Substitutions in a minibinder against an ABM domain-containing protein

The target was an ABM domain-containing protein from Actinomycetes.

Target sequence: MILIVLKAQIRPEKRTEWLAGIDRYTQQVRSEPGNISFDYYQNAGDENEFVLVEVFADSAAGDAHVATQHAQEFFPFMATVVAEKPRINYQNLDGDAWSEMAEVTPVD

Starting binder sequence: SAADLSPLQQIRILRENLAWTRERAEREDAEDLAIEEQGGEAAEEARERREARHERFLEVEAVFEARIRQLMEQDERERAARNQ

The two are predicted to dock like this:
Amino acid sequence: MILIVLKAQIRPEKRTEWLAGIDRYTQQVRSEPGNISFDYYQNAGDENEFVLVEVFADSAAGDAHVATQHAQEFFPFMATVVAEKPRINYQNLDGDAWSEMAEVTPVD
Amino acid sequence: SAADLSPLQQIRILRENLAWTRERAEREDAEDLAIEEQGGEAAEEARERREARHERFLEVEAVFEARIRQLMEQDERERAARNQ
Repeated sequence: MILIVLKAQIRPEKRTEWLAGIDRYTQQVRSEPGNISFDYYQNAGDENEFVLVEVFADSAAGDAHVATQHAQEFFPFMATVVAEKPRINYQNLDGDAWSEMAEVTPVD
Repeated sequence: SAADLSPLQQIRILRENLAWTRERAEREDAEDLAIEEQGGEAAEEARERREARHERFLEVEAVFEARIRQLMEQDERERAARNQ
């Protein structure tokens, strides 16, 4: 299981272009056979900070992902909208990326 | 948009991305090579994993290089048009 967490600071004047680009990219990545999930989040305390959480089935799925045309077009696009070099946490994990949080059960 | 970048700027970004992919593959290779030196069933699995990773990397590299060639041709066309 490949878990990726990416943090990006988006240029304020490019945020609308970024949102359109990441929305399209999300749909393209989710269509990949090896993608388990792809989600992006805006920081509630900084409207220009975004976090991407990506899960791929294995290393082969990750390799196939970077070789897609949409990924190769997205990397240069991302360079035009970020204020600084994004930070990335890449983990190759045994088992599932997610488990249930035992400490919390929703109340009725 | 990526269209806001020149072909040469796009090539530089793609080469950096390929270099990062290569560096990650090399780190994973080193881990598997250490397991292979210990022998046994784990060593055979590590060797197979490393060989498969090499094959996949060659495929990824070929895709990046094909895109870079397209951008180089685009740069040549754009330079020729400016000299008309």

Every structure and every effect on binding described here came from computational prediction, and none was measured.

Round 1 tested A2S+E28D+F64M on the starting design, the initial baseline. The binder's Ala2 had rested on target Pro76 and Phe77, its Glu28 had grazed target Ser59 and Tyr90, and its Phe64 had lain against target Gln72. The combination likely made a much looser binder and was dropped. No reliable bound arrangement emerged, and the loss could not be assigned to any one substitution.

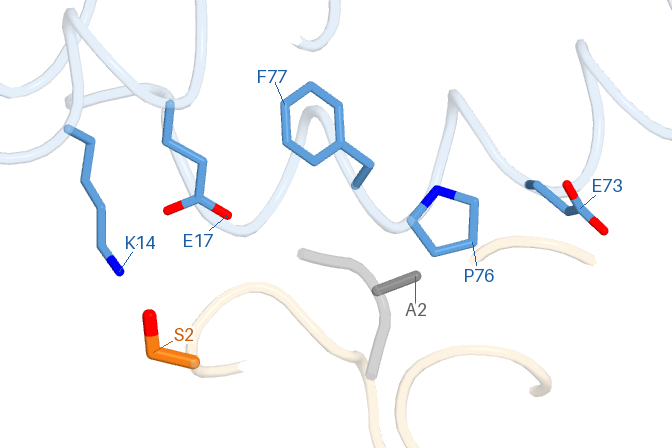
A2S overlaid on the earlier design's pose near target Glu17, Pro76 and Phe77, with the old side chain gray, the new one orange and target residues blue. In every panel, a dashed line is a polar contact in that particular model; some don't hold up in repeat predictions, and the text doesn't count them.

Round 2 tested A2I+L5T+E28M. In the binder's N-terminal loop, Ala2 and Leu5 had covered target Pro76, Phe77 and Thr80, while Glu28 sat at the edge of the interface. Predicted binding, given these substitutions, dropped sharply, and the baseline stayed. The complex was left uncertain. A bulkier residue 2 and a smaller, more polar residue 5 may have spoiled the loop's fit on this largely nonpolar patch.

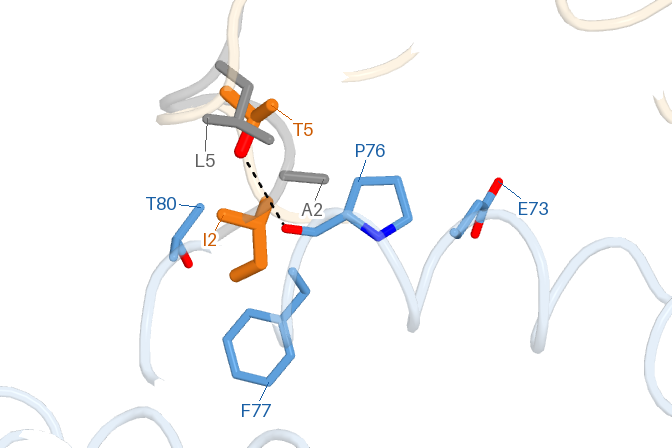
A2I and L5T near target Pro76, Phe77 and Thr80.

Round 3 tested S1K+L14V+R56G. Binder Ser1 had made a backbone hydrogen bond to target Glu17, and binder Leu14 had brushed target Gln72. Binder Arg56 had touched target Ala60 and formed a salt bridge with target Asp63. The set was notable for greatly impairing predicted binding and was discarded. The binder could not be placed with confidence. Glycine removes the salt bridge and tends to destabilize helices, though its share of the loss was not isolated.

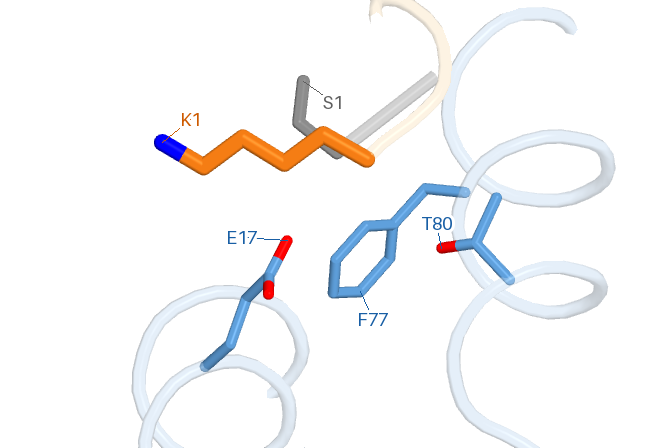
S1K near target Glu17, Phe77 and Thr80.

Round 4 tested F64Y in the binder's second helix, where Phe64 had lain against target Gln72. For this variant, predicted affinity rose, and it became the baseline. Tyr64 kept that contact, packed against target Val66 and hydrogen-bonded to its backbone. Binder Val60 also gained contact with target Val66. The added hydroxyl probably anchored the ring to a backbone polar group that phenylalanine could not satisfy.

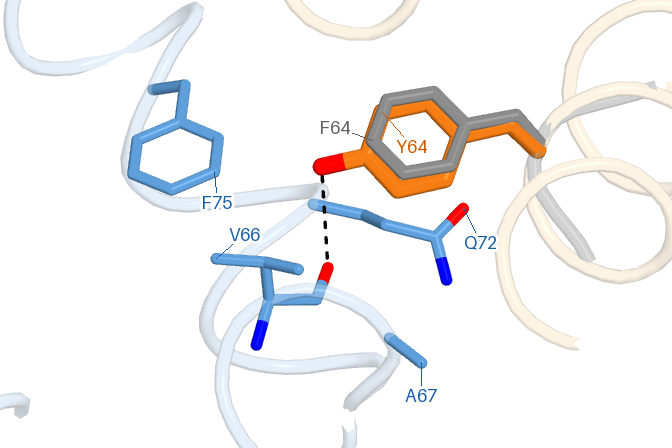
F64Y among target Val66, Ala67, Gln72 and Phe75.

Round 5 tested E28Q in the binder's first helix, where Glu28 had only grazed target Tyr90. With it introduced, predicted affinity fell, and the baseline was kept. Gln28 made the same marginal contact, so the contacts did not explain the loss. The negative charge may have mattered at longer range or within the binder.

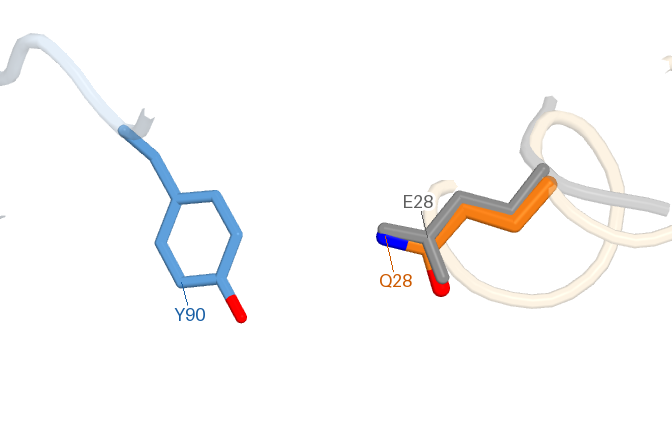
E28Q beside target Tyr90.

Round 6 tested E28K, reversing the charge of that same binder glutamate near target Tyr90. The main finding was a greatly weakened predicted interaction, and the substitution was rejected. No dependable complex was obtained. Reversal cost more than neutralization had, consistent with a preference for negative charge here.

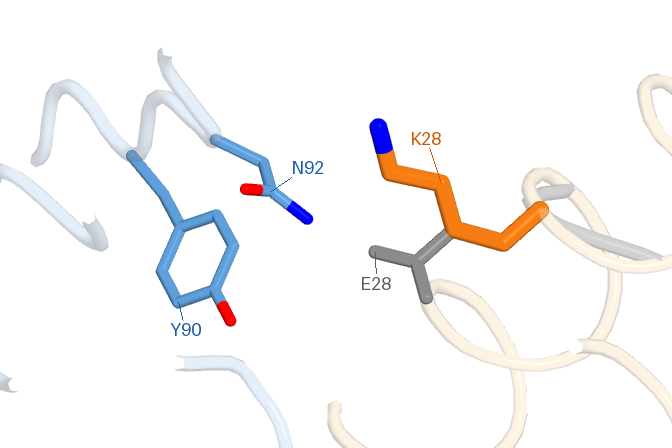
E28K overlaid on the earlier design's pose near target Tyr90 and Asn92.

Round 7 tested I13M+E28H+R67I. In the binder, Ile13 had sat on target Pro76, while Glu28 and Arg67 had lightly touched target Tyr90 and Gln72, respectively. Together these likely made the binder far looser than the baseline, and they were set aside. Its position on the target became uncertain, and this round alone could not separate the causes.

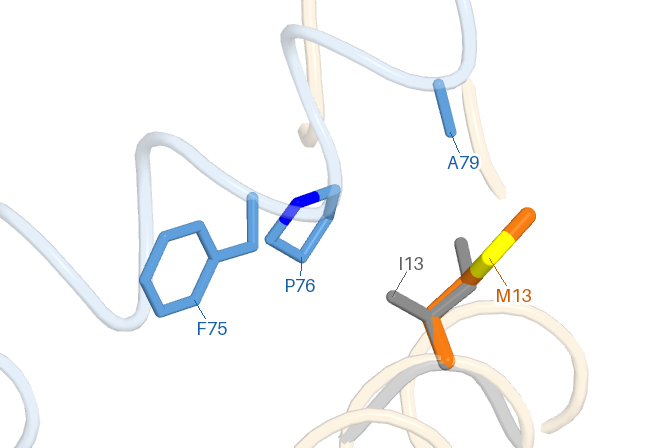
I13M overlaid on the earlier design's pose near target Phe75, Pro76 and Ala79.

Round 8 tested I13M alone, replacing the first-helix isoleucine that had sat on target Pro76. Predicted binding dropped steeply, and the baseline stood. Again there was no trustworthy placement, so this substitution was enough to produce a loss like that of round 7. Compact, branched isoleucine probably fitted the proline ring better than long, flexible methionine.

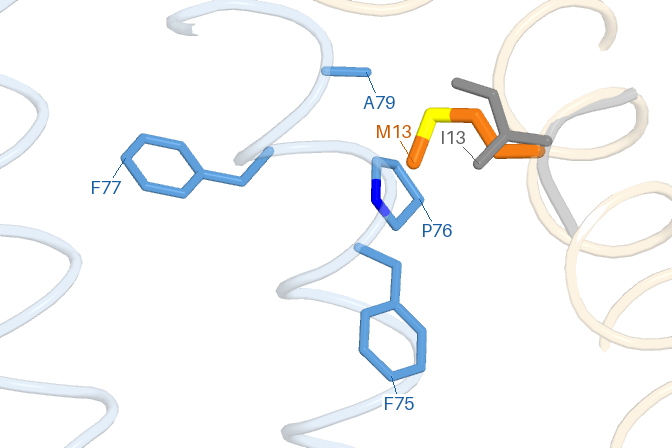
I13M overlaid on the earlier design's pose near target Phe75, Pro76, Phe77 and Ala79.

Round 9 tested L5R, at the binder loop leucine that had covered target Pro76 and Thr80. It deserved attention for severely impairing predicted binding, and was not kept. The bound arrangement was unresolved. A long, charged side chain probably suited this patch poorly, in keeping with the loss when threonine appeared here in round 2.

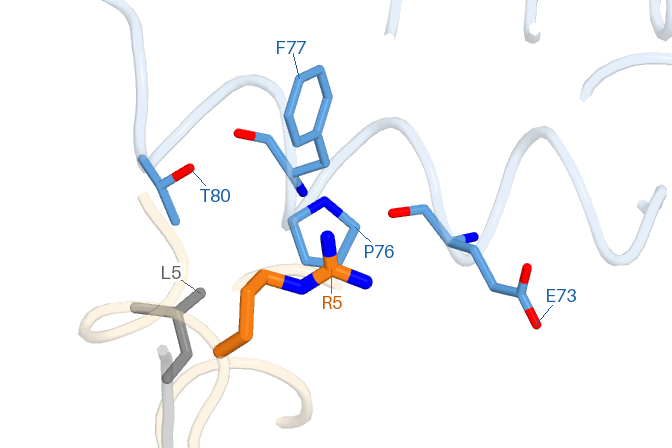
L5R overlaid on the earlier design's pose near target Glu73, Pro76, Phe77 and Thr80.

Round 10 tested A3S, at a binder loop alanine with no lasting target contact. For this variant, predicted affinity stayed about level, and the baseline was unchanged. Ser3 also stayed clear of the target, which probably explained why the small polar change was tolerated.

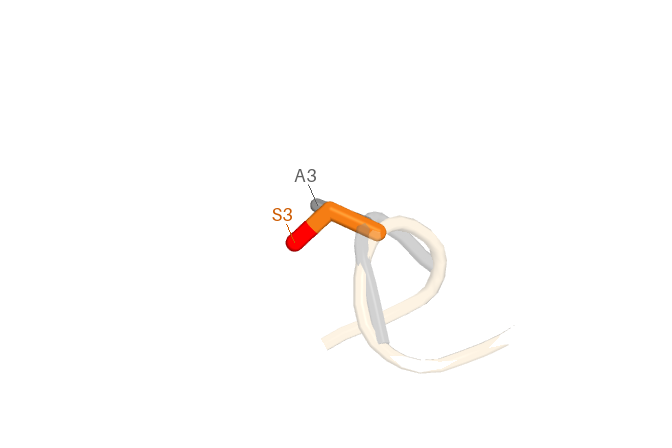
A3S, with no target residue close enough to be drawn.

Round 11 tested S1Y+R56Y+V63Y. Binder Ser1 had made backbone hydrogen bonds to target Glu17 and Thr80. Binder Arg56 had lain along target Ser59 and Ala60 and paired with target Asp63, and binder Val63 had touched target Ala67. With the tyrosines introduced, predicted affinity fell a long way, and none was retained. No convincing complex formed. Crowding by the rings and loss of the salt bridge were both plausible causes.

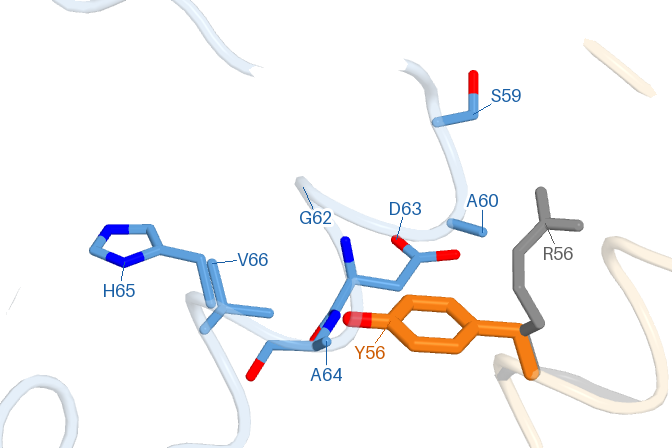
R56Y overlaid on the earlier design's pose near target Ser59, Ala60, Asp63 and Val66.

Round 12 tested E59A+V63S+Q70E, all in the binder's second helix. Val63 had touched target Ala67, whereas Glu59 and Gln70 had made no persistent target contact. The upshot was a stronger predicted interaction, and this variant became the baseline. Binder Ser63 still touched target Ala67 and now hydrogen-bonded to its backbone and to target Gln72. Binder Leu14 gained contact with target Pro76, while Ala59 and Glu70 stayed off the target. The serine hydroxyl offered the most direct explanation, but it was not tested alone, and the charge changes may have contributed.

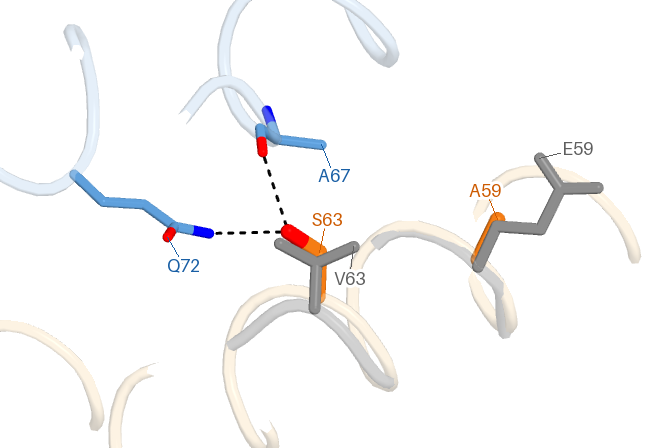
V63S and E59A, with target Ala67 and Gln72.

Round 13 tested L14F+W20F+E28V in the binder's first helix. Leu14 had rested on target Gln72 and Pro76, while Trp20 and Glu28 had no consistent target contact in this baseline. The set likely made a much looser binder and was dropped. Phe14 kept the leucine's partners, and Phe20 and Val28 stayed off the target, but binder Ser63 lost its packing against target Ala67. That hinted at a shifted fit without identifying the cause.

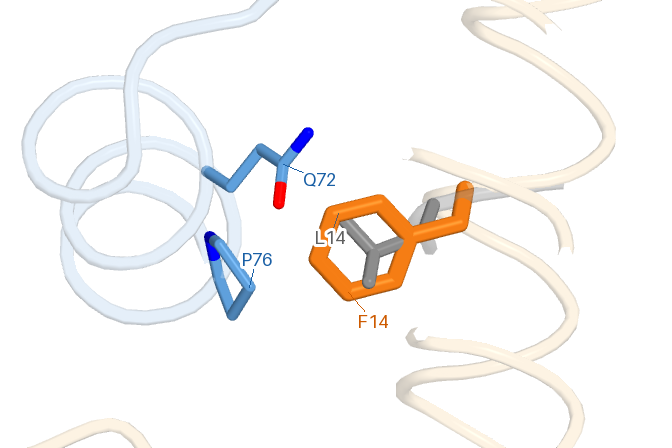
L14F against target Gln72 and Pro76.

Round 14 tested V60I in the binder's second helix, where Val60 had packed against target Asp63 and Val66. Predicted binding, given this substitution, dropped, and valine was retained. Ile60 touched target Asp63 but no longer target Val66. The larger side chain apparently could not settle into the same space.

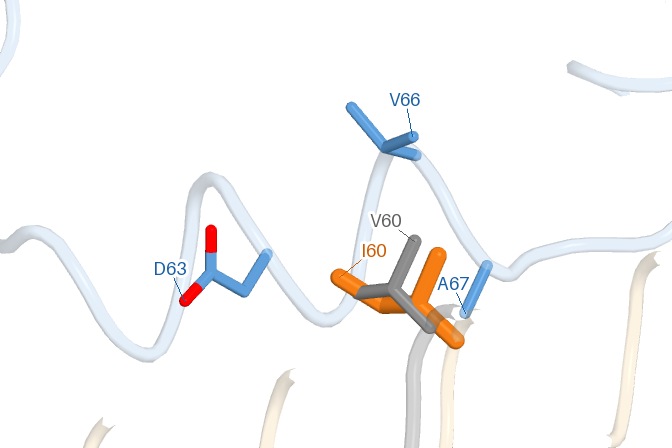
V60I near target Asp63, Val66 and Ala67.

Round 15 tested I13M on the current baseline, where binder Ile13 still sat on target Pro76. It was instructive in that it greatly impaired predicted binding, and the baseline stayed. This time the contacts could be read: Met13 touched target Pro76 and reached target Ala79, but binder Leu14 lost its contact with the proline. The longer side chain may have gained its reach at the expense of the neighboring fit.

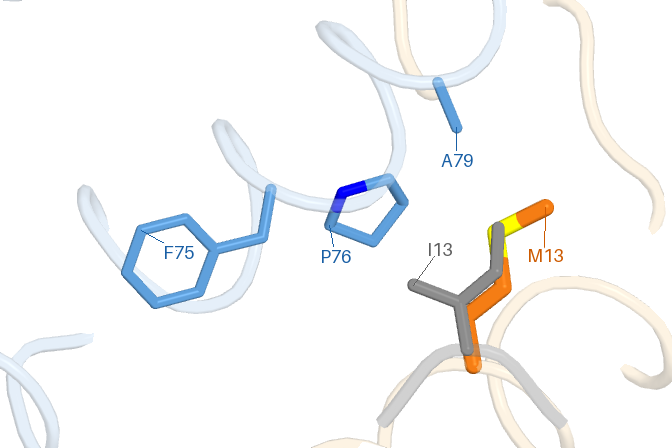
I13M near target Phe75, Pro76 and Ala79.

Round 16 tested A2L+R24A+Y64W. Binder Ala2 had touched target Phe77, and binder Arg24 had paired with target Asp63 and lain on target Tyr90. Binder Tyr64 had packed against target Val66 and Gln72, hydrogen-bonding to the valine's backbone. For this variant, predicted affinity fell sharply, and it was discarded. No credible placement remained. Tryptophan is larger than tyrosine and lacks its hydroxyl, but the other substitutions could also have been responsible.

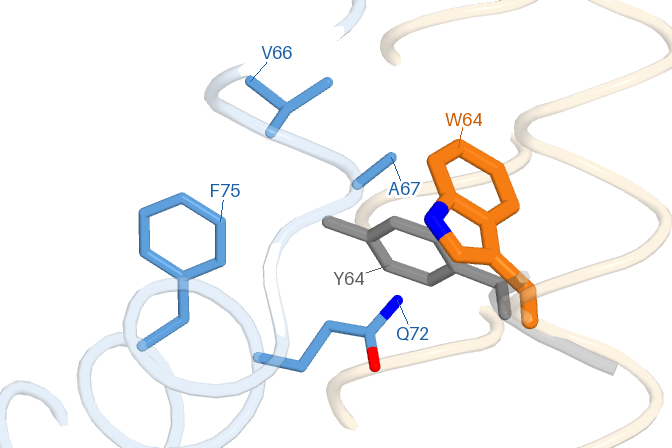
Y64W overlaid on the earlier design's pose near target Val66, Ala67, Gln72 and Phe75.

Round 17 tested N17M in the binder's first helix, where Asn17 had only skimmed target Phe75. With it introduced, predicted affinity rose, giving a new baseline. Met17 packed against target Val66 and Phe75. Binder Ile13 also gained contact with target Phe75, and binder Trp20 with target Tyr90. Methionine probably filled a hydrophobic space that the short, polar asparagine had left open, and its greater helix propensity may have helped.

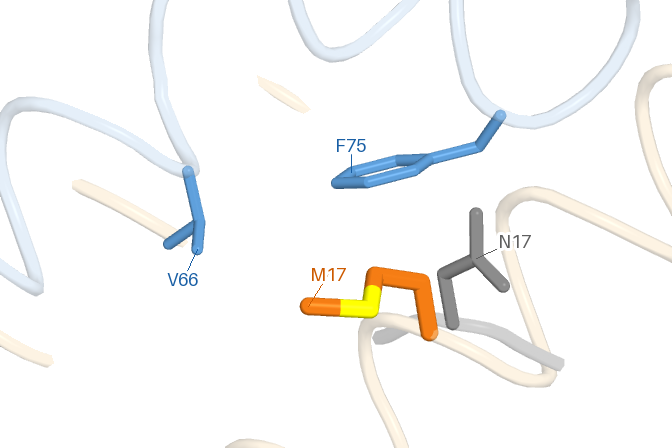
N17M against target Val66 and Phe75.

Round 18 tested R56E. Binder Arg56 had run along target Ser59, Ala60 and Asp63, forming a salt bridge with the aspartate. The point to note was a weaker predicted interaction, so arginine stayed. Glu56 still touched target Ala60 and Asp63, but lost target Ser59 and brought its negative charge close to the aspartate. Exchanging attraction for repulsion was the likely cost.

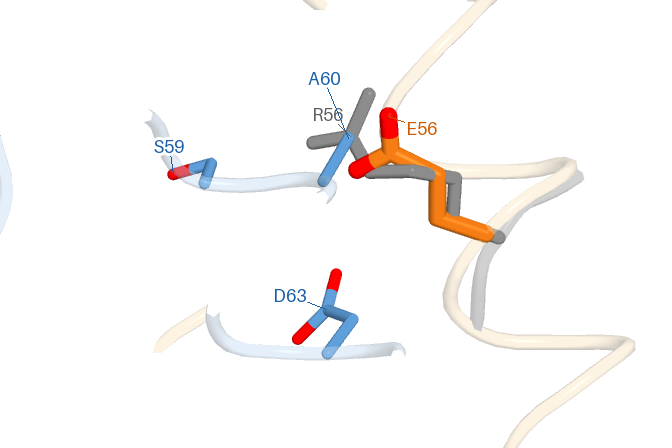
R56E near target Ser59, Ala60 and Asp63.

Round 19 tested R24Q in the binder's first helix. In this baseline Arg24 had lain on target Tyr90, without its earlier salt bridge. The substitution likely left the binder about as tight as before and was not adopted. Gln24 only grazed the tyrosine, while binder Glu28 gained a hydrogen bond to target Asn92. The changes may have offset each other, or the arginine may have contributed little by then.

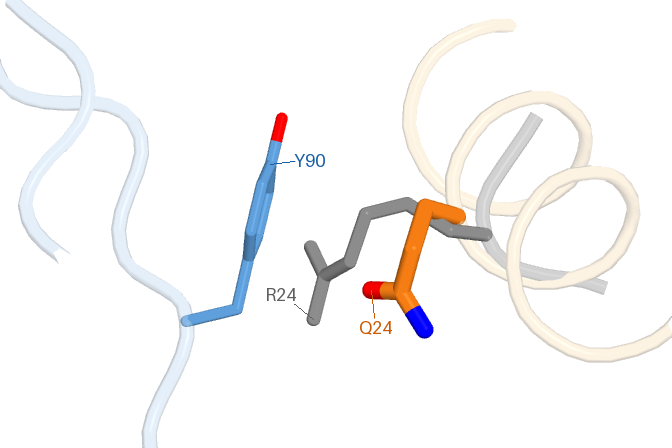
R24Q beside target Tyr90.

The best design was the baseline from round 17, carrying N17M+E59A+V63S+Q70E+F64Y. It had a confidently modelled interface and was predicted to bind far better than the starting design.

Final binder sequence: SAADLSPLQQIRILREMLAWTRERAEREDAEDLAIEEQGGEAAEEARERREARHERFLAVEASYEARIRELMEQDERERAARNQ

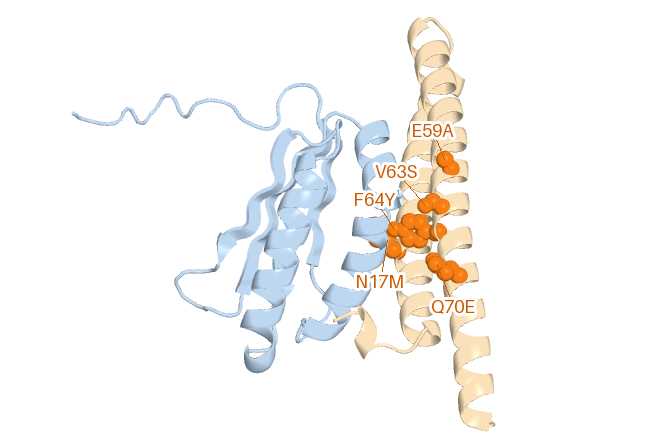
The whole final complex, with the target pale blue, the binder pale orange and side chains that differ from the start shown as orange spheres.

The predictions favored closely fitted nonpolar side chains over target Val66, Phe75, Pro76, Phe77 and Thr80. The binder supplied these through Ala2 and Leu5 in its loop, Ile13, Leu14 and Met17 in its first helix, and Val60 in its second. Methionine suited position 17 but was strongly disfavored at 13, and even the step from valine to isoleucine at 60 was unfavorable. Arginine at binder position 5 was also one to avoid.

Beside that patch, the predictions favored hydroxyl groups that could reach the target's backbone: binder Tyr64 at target Val66 and, on less direct evidence, binder Ser63 at target Ala67, where it also bonded to target Gln72. Target Asp63 was best met by a positive side chain at binder position 56, and an acidic one there was disfavored. Binder Glu28 was preferred to glutamine or lysine despite its scant contacts, while binder positions 3 and 24 tolerated serine and glutamine, respectively.